# Editing a nanobody against S-adenosylmethionine decarboxylase

The target was the S-adenosylmethionine decarboxylase proenzyme from the Microgenomates group, possibly a single domain of it. The site comprised a lysine-rich helix, an adjacent strand and nearby residues.

Target sequence: MKGFGLHLTLDGYGDRQDLLADSKLVREVLNSLPNLLQMRKILEPKVLWYDGGEKPEDRGVSGFVMIAESHIAIHTFSQKNFLTADIYSCKWFDAEKAIVYFKKAFGLKKIETEISQRGLQFPRT

Starting nanobody (VHH): QVQLQESGGGLVQAGGSLRLSCAASGTILSRHSSGWYRQAPGKERELVASIFSDGYTLYADSVKGRFTISRDNAKNTVYLQMNSLKPEDTAVYYCAVLLLEYGRTARVTEYWGQGTQVTVSS

Predicted starting complex, target first:
């Protein structure tokens, strides 16, 4: 890994609004995915239902978990058949596994992903 | 060039079994995520099963307990054992591999076979 950290961003589309609105599912993913990627949680996942405020169509579940090497975050927009998520880590992780896990967990039909290396000038000497 | 060739499809009666094979060239399957997807007429392609570089497997809920994915690293081939087949399993089955490719930016690229037809009669 060239930089300080590896950053996976994922934007997913699927019609399983029941899964996208399921706070327990989001918590389960945040509990399980770190272990599958050989990461250690340092806090319990924080998961909240967001009612959309003045825009009810933006309702969904937001959650994150701190890991020793950084974080995993998930935000769903159940009325819009959409979720956005990211994994940042200063250690290498299996991005292919993460992507397939997200697709299966939320019944996603289409995804957009990017993987970037961050902190390219991080001092290693 | 990554190439994926599926085989083993066919016509089978409900309750029967089939084993699909996907032979790969141009990549080493044990280093990547690979698996099986299916597409029934008029429906979107869906994940059936995946196997990862560390051997961990994932299954669609609809096939758990009936289908088993495995990989033979010496033959660079991934298999799908399909038991207790149902008419709703009728679909074209595609082998797929996800590869992390480095270029100007790192990207995940999906490679697909041409598909093999599985038809389950009642």
């Amino acid at each position: 890994m060239k930089g300080f950290g590896l950053h996976l961003t994922l934007d997913g589309y699927g019609d399983r609004q029941d899964l996208l609105a399921d706070s327990k599912l989001v918590r389960e993913v945040l509990n399980s995915l770190p272990n599958l990627l050989q990461m250690r949680k340092i806090l319990e996942p924080k998961v909240l239902w967001y009612d959309g405020g003045e825009k009810p169509e933006d309702r969904g579940v937001s959650g994150f978990v701190m890991i020793a090497e950084s974080h995993i975050a998930i935000h769903t927009f159940s009325q819009k058949n959409f979720l956005t998520a990211d994994i940042y880590s200063c250690k290498w992780f299996d991005a292919e596994k993460a992507i397939v896990y997200f697709k299966k967990a939320f019944g996603l039909k289409k995804i957009e992903t990017e993987i970037s290396q961050r902190g390219l000038q991080f001092p290693r000497t | 060039q990554v190439q994926l060739q599926e085989s083993g499809g066919g016509l089978v009666q409900a309750g029967g079994s089939l084993r699909l094979s996907c032979a790969a060239s141009g990549t080493i399957l044990s280093r990547h995520s690979s698996g099986w997807y299916r597409q029934a007429p008029g429906k979107e392609r869906e994940l059936v099963a995946s196997i990862f570089s560390d051997g961990y497997t994932l299954y669609a809920d609809s096939v758990k307990g009936r289908f088993t994915i495995s990989r033979d690293n010496a033959k660079n081939t991934v298999y799908l054992q399909m038991n207790s087949l149902k008419p709703e399993d009728t679909a074209v089955y595609y082998c797929a591999v996800l590869l992390l490719e480095y270029g100007r930016t790192a990207r995940v690229t999906e490679y697909w076979g041409q598909g093999t037809q599985v038809t389950v009669s009642s």

All structures and outcomes reported here were computed, not measured. Numbering is sequential along each chain and follows no antibody scheme.

In the starting model, binder CDR1 and CDR3 hydrogen-bonded to target Glu96, CDR2 lay against target Leu36, Lys97, Val100 and Tyr101, and CDR3 reached target Ile115. Acidic binder residues paired with target Lys97, Lys103, Lys104 and Lys109. This design was the first running best, and each trial edited the running best of the time.

## 1. p.Leu99Thr

The p.Leu99Thr edit rendered the binder neither more nor less potent in predicted binding. In CDR3, leucine and the smaller, polar threonine both only grazed target Glu96, suggesting that this side chain contributed little to the interface. The edit was not kept.

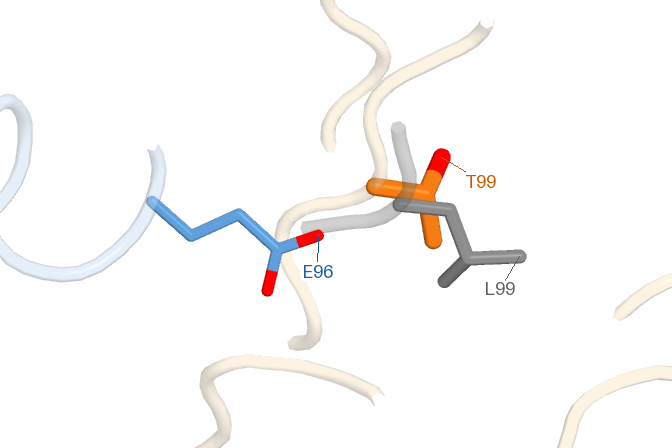
The p.Leu99Thr edit near target Glu96, with the old side chain gray, the new one orange and target residues blue. Only one of the repeated predictions is pictured each time, with dashes for its possible hydrogen bonds; the text counts only contacts that most of the models share.

## 2. p.Ser33Thr

With p.Ser33Thr, predicted binding went down. Binder Ser33 in CDR1 had rested against target Glu96 and hydrogen-bonded to it through the backbone, whereas the variant could not be placed reliably. Threonine's extra methyl group may have crowded this close approach, and serine was retained.

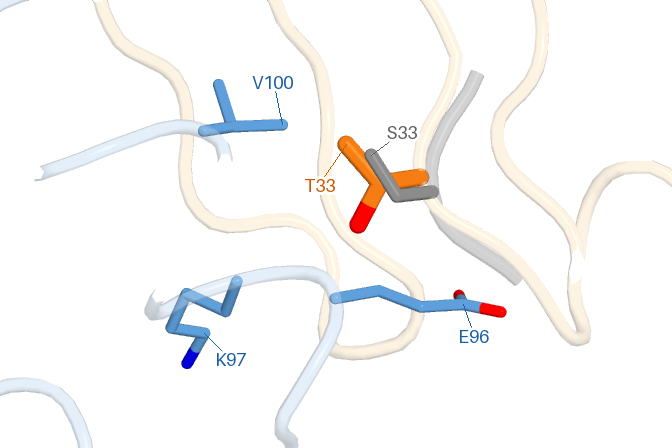
The p.Ser33Thr edit with target Glu96, Lys97 and Val100.

## 3. p.Ser53Arg

In the model, the p.Ser53Arg mutant looked like an improvement. The CDR2 serine had scarcely reached target Asp94, but arginine packed against target Trp92, and binder His32 gained packing on target Glu96. Arginine's length and flat, cationic tip suit an aromatic neighbor, which may explain the gain. This variant became the running best.

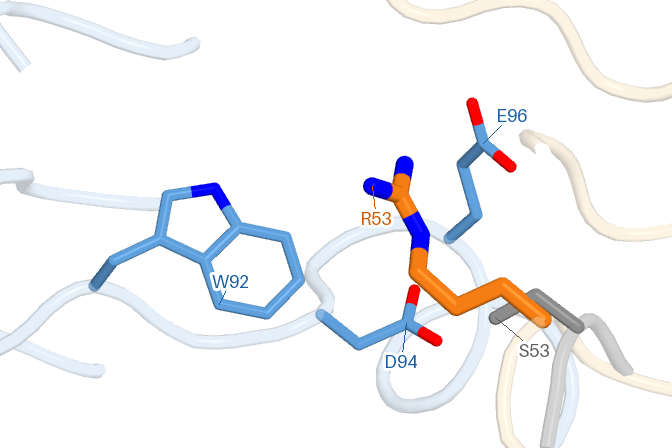
The p.Ser53Arg edit with target Trp92, Asp94 and Glu96.

## 4. p.Phe52Trp

The predicted outcome for p.Phe52Trp, relative to the running best, was a large loss. Binder Phe52 in CDR2 had sat against target Lys97 and Val100, and no dependable binding pose emerged with tryptophan. The larger ring system was probably too bulky for this spot on the helix. The edit was discarded.

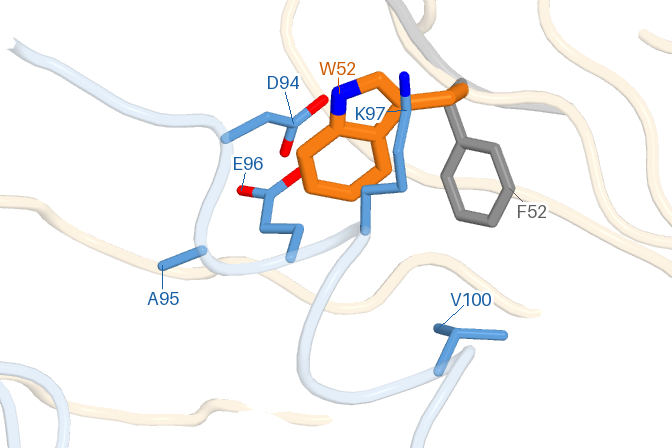
The p.Phe52Trp variant laid onto the earlier design's pose, with target Glu96, Lys97 and Val100.

## 5. p.Tyr56Glu

Following p.Tyr56Glu, predicted binding was reduced. The CDR2 tyrosine had packed on target Leu36, while glutamate instead lay against target Lys97 and formed a salt bridge with it. Binder Ala106 also gained a main-chain hydrogen bond with target Ile115. These additions apparently did not repay the lost hydrophobic contact, perhaps because binder Asp54 already paired with that lysine. Tyrosine stayed.

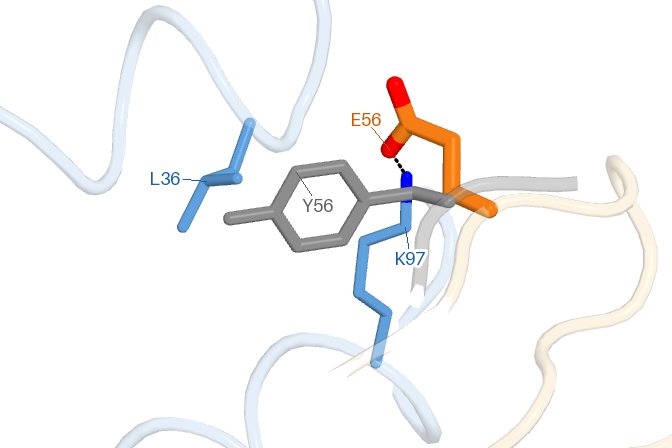
The p.Tyr56Glu edit with target Leu36 and Lys97.

## 6. p.Arg53Gly

When p.Arg53Gly was introduced, the computed verdict for binding was severe impairment. Glycine removed the side chain that had packed on target Trp92, and the binder's position became uncertain. Serine had supported a pose without that packing, so glycine's flexibility may also have unsettled CDR2. Arginine was retained.

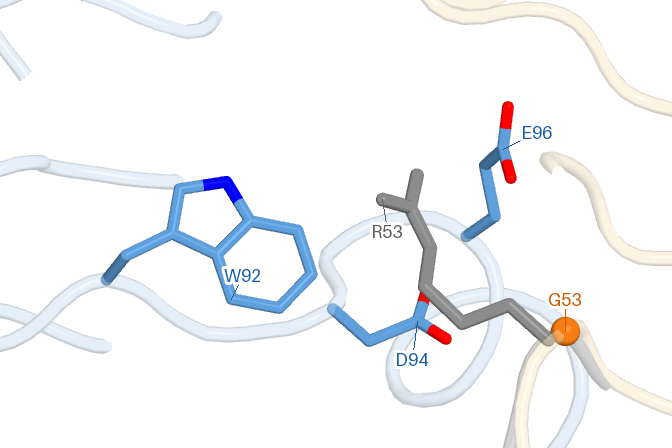
The p.Arg53Gly edit with target Trp92, Asp94 and Glu96.

## 7. p.Tyr59Ser

The p.Tyr59Ser edit left the binder about equally potent in predicted binding. Both residues at this CDR2 position made only marginal contact with target Lys104, so the ring appeared dispensable. A like-charge approach between binder Glu44 and target Asp15 disappeared without evident benefit. The running best was unchanged.

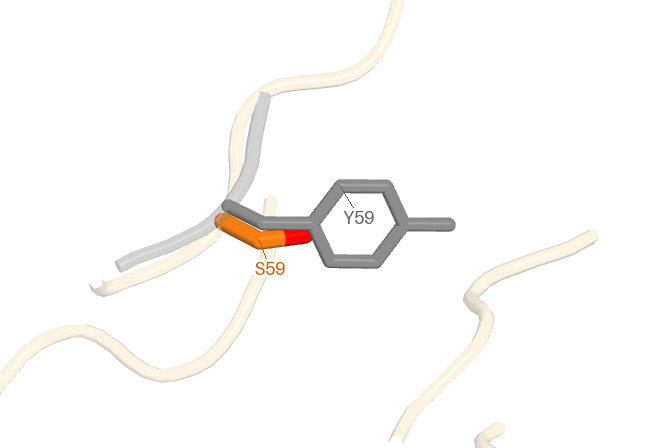
The p.Tyr59Ser edit, with no target residue close enough to be drawn.

## 8. p.Ser33Asp + p.Tyr102Lys

With p.Ser33Asp + p.Tyr102Lys, predicted binding fell sharply. Binder Ser33 had bonded to target Glu96, and binder Tyr102 in CDR3 had brushed target Trp92, but the double variant had no reliable pose. Aspartate beside the target glutamate could have been repelled, consistent with the earlier sensitivity of position 33. The effects of the two edits could not be separated, however, and neither was kept.

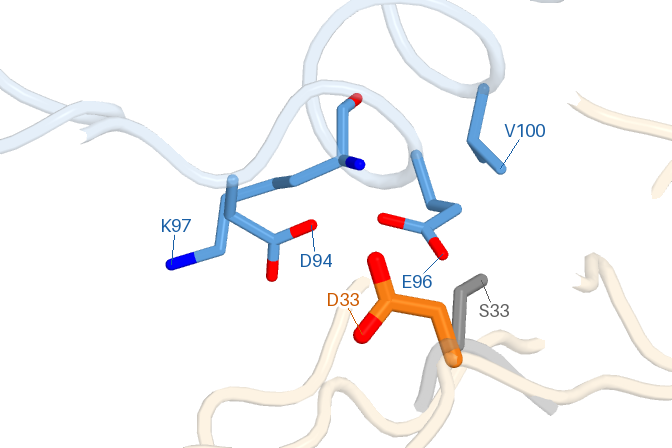
The p.Ser33Asp edit with target Asp94, Glu96, Lys97 and Val100.

## 9. p.Tyr102His

The p.Tyr102His mutant looked essentially neutral in the predictions. Histidine lost the tyrosine's faint contact with target Trp92 and made no stable one of its own. Elsewhere, binder Ala106 gained a main-chain hydrogen bond with target Ile115 and binder Arg107 a salt bridge with target Glu114, while binder Leu100 stopped packing on target Glu96. These shifts may have offset one another, and the edit was not adopted.

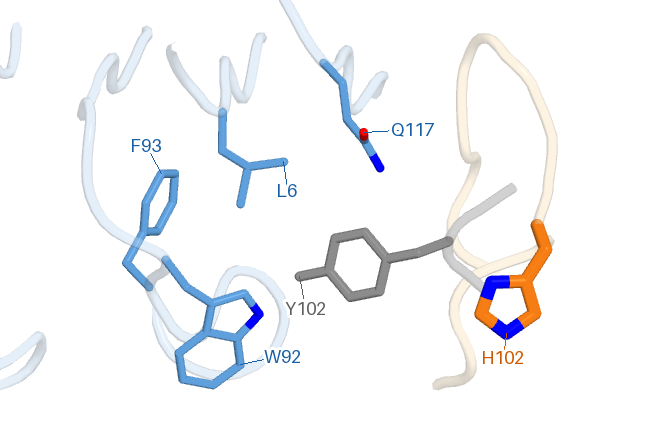
The p.Tyr102His edit with target Leu6, Trp92, Phe93 and Gln117.

## 10. p.Leu100Ile

Against the running best, the predicted outcome for p.Leu100Ile was a gain. In CDR3, isoleucine preserved leucine's backbone hydrogen bond to target Glu96 and its packing on target Glu96 and Ile115, and added target Ala95. Branching nearer the backbone may have fitted the space between helix and strand better.

Elsewhere, binder Leu58 gained packing on target Val100, binder Val108 lost packing on target Ile99, and binder Glu44 no longer lay close to target Asp15. The edit was carried forward.

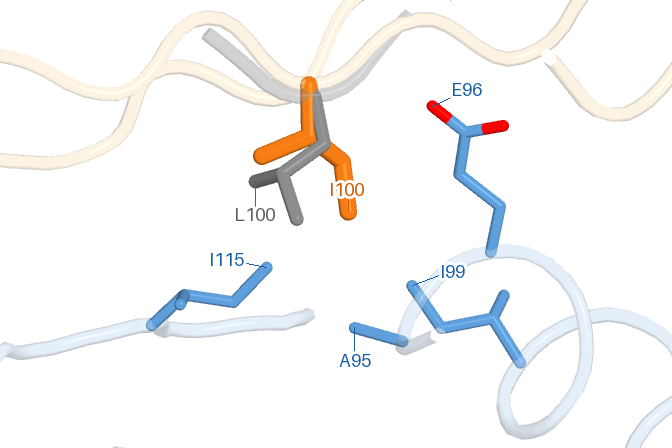
The p.Leu100Ile edit with target Ala95, Glu96, Ile99 and Ile115.

## 11. p.Tyr59Gln

Following p.Tyr59Gln, predicted binding was essentially unaltered. Glutamine, like tyrosine and serine before it, only skimmed target Lys104, supporting the view that binder position 59 was peripheral. The edit was not kept.

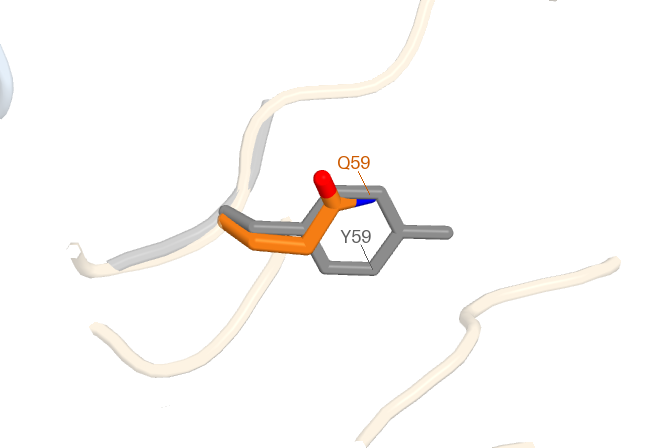
The p.Tyr59Gln edit, with no target residue close enough to be drawn.

## 12. p.Thr105Arg

When p.Thr105Arg was introduced, the computed verdict for binding was improvement. The CDR3 threonine had no persistent target contact, whereas the longer, positively charged arginine formed a salt bridge with Glu114 on the target strand. Binder Tyr102 also began to pack on target Trp92 and Ala95 and to hydrogen-bond to the Ala95 backbone. The new charge pair may therefore have steadied the wider loop. This variant became the running best.

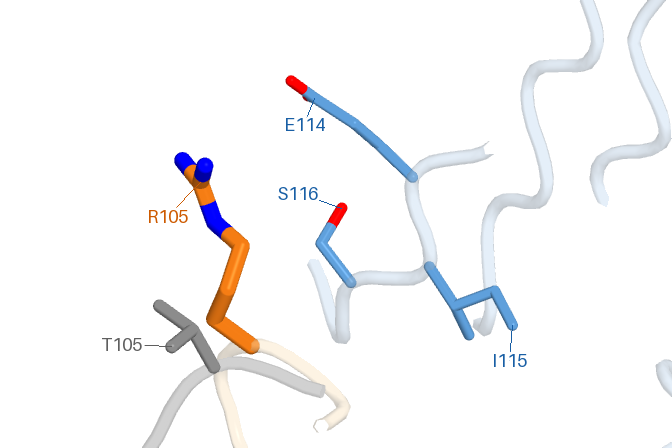
The p.Thr105Arg edit with target Glu114, Ile115 and Ser116.

## 13. p.Asp54Tyr

The p.Asp54Tyr edit rendered the binder far less potent in predicted binding. The CDR2 aspartate had formed a salt bridge with target Lys97, and the tyrosine variant could not be positioned with confidence. Loss of the charge, added bulk or both could have been responsible. Aspartate was retained.

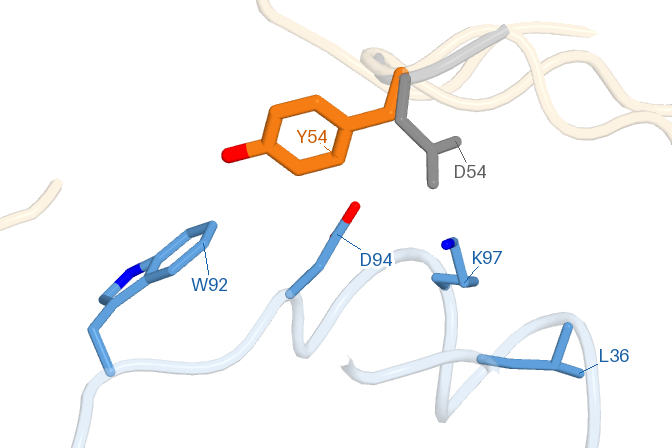
The p.Asp54Tyr variant laid onto the earlier design's pose, with target Leu36, Trp92, Asp94 and Lys97.

## 14. p.Arg31His

With p.Arg31His, predicted binding stayed about level. Neither residue at this CDR1 position had more than glancing contact with target Glu96, so arginine's positive charge was probably doing little there. The running best was unchanged.

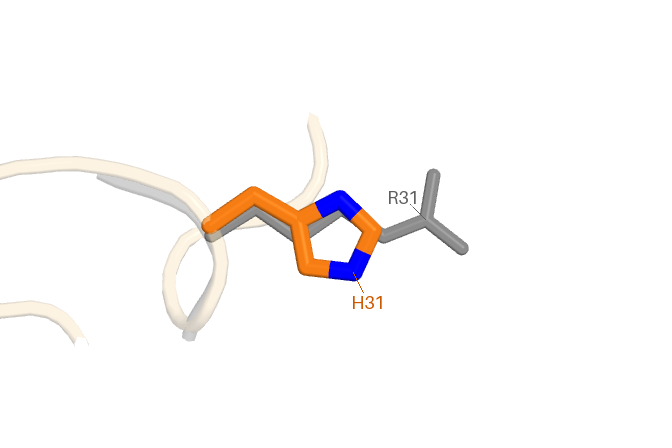
The p.Arg31His edit, with no target residue close enough to be drawn.

## 15. p.Leu99Thr + p.Val108Ala

The p.Leu99Thr + p.Val108Ala mutant looked like an improvement in the model. Binder position 99 again only grazed target Glu96. Also in CDR3, valine at position 108 had by then only slight contact with target Thr113 and Ile115, whereas alanine hydrogen-bonded through its backbone to Thr113. Binder Ala106 lost its packing on target Ile115.

The smaller side chain may have let the loop approach the strand more closely. The neutral result for p.Leu99Thr in trial 1 pointed toward p.Val108Ala as the cause, but that was on an earlier background, and the alanine edit was never tested alone. Both edits were kept.

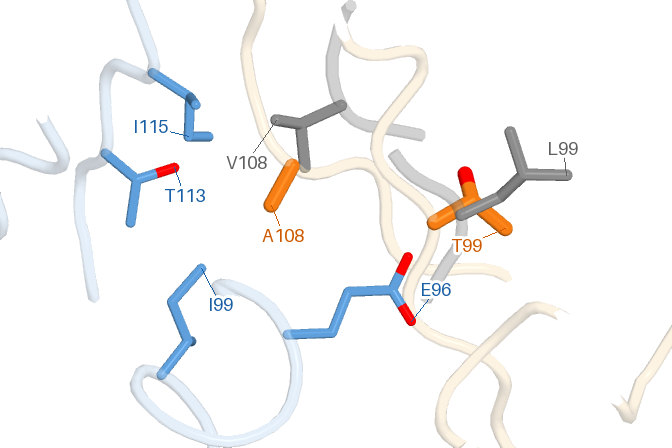
The p.Leu99Thr + p.Val108Ala edits with target Glu96, Ile99, Thr113 and Ile115.

## The final design and what the target favored

The overall best design carried p.Ser53Arg + p.Leu99Thr + p.Leu100Ile + p.Thr105Arg + p.Val108Ala. It had a confidently modelled interface and was predicted to bind far better than the starting nanobody.

Final sequence: QVQLQESGGGLVQAGGSLRLSCAASGTILSRHSSGWYRQAPGKERELVASIFRDGYTLYADSVKGRFTISRDNAKNTVYLQMNSLKPEDTAVYYCAVLTIEYGRRARATEYWGQGTQVTVSS

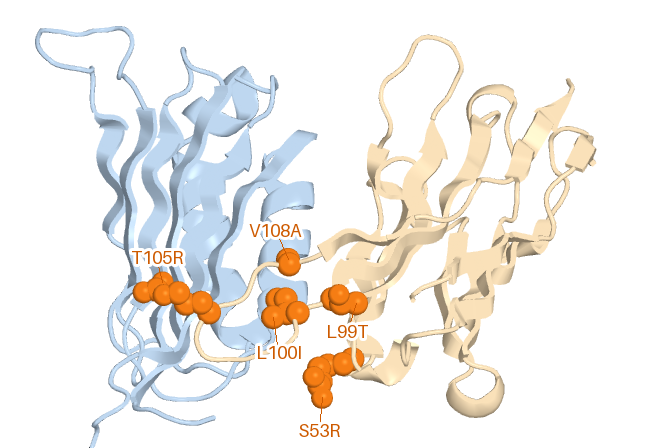
The whole final complex, with the target pale blue, the binder pale orange and side chains that differ from the start shown as orange spheres.

Along the target helix, the predictions favored a close fit: a small serine at binder position 33 beside target Glu96, phenylalanine at 52 against target Lys97 and Val100, and isoleucine at 100 against target Ala95, Glu96 and Ile115. Nearby, they favored arginine at binder position 53 on target Trp92, aspartate at 54 paired with target Lys97, and tyrosine at 56 on target Leu36. Binder Glu44, Asp61 and Glu110 paired with other target lysines in both the starting and final models, but were not tested.

Along the target strand, the predictions favored arginine at binder position 105 opposite target Glu114 and, less certainly, alanine at 108. In the final model, the CDR3 backbone hydrogen-bonded to target Thr113, Ile115 and Gln117, while binder Tyr102 packed on target Leu6, Trp92, Ala95 and Ile115.

Binder positions 31, 59 and 99 tolerated the substitutions tried. The predictions argued against extra bulk at binder positions 33 and 52, glycine at 53, replacing the aspartate at 54 with an aromatic ring, and trading the hydrophobic contact at 56 for another salt bridge.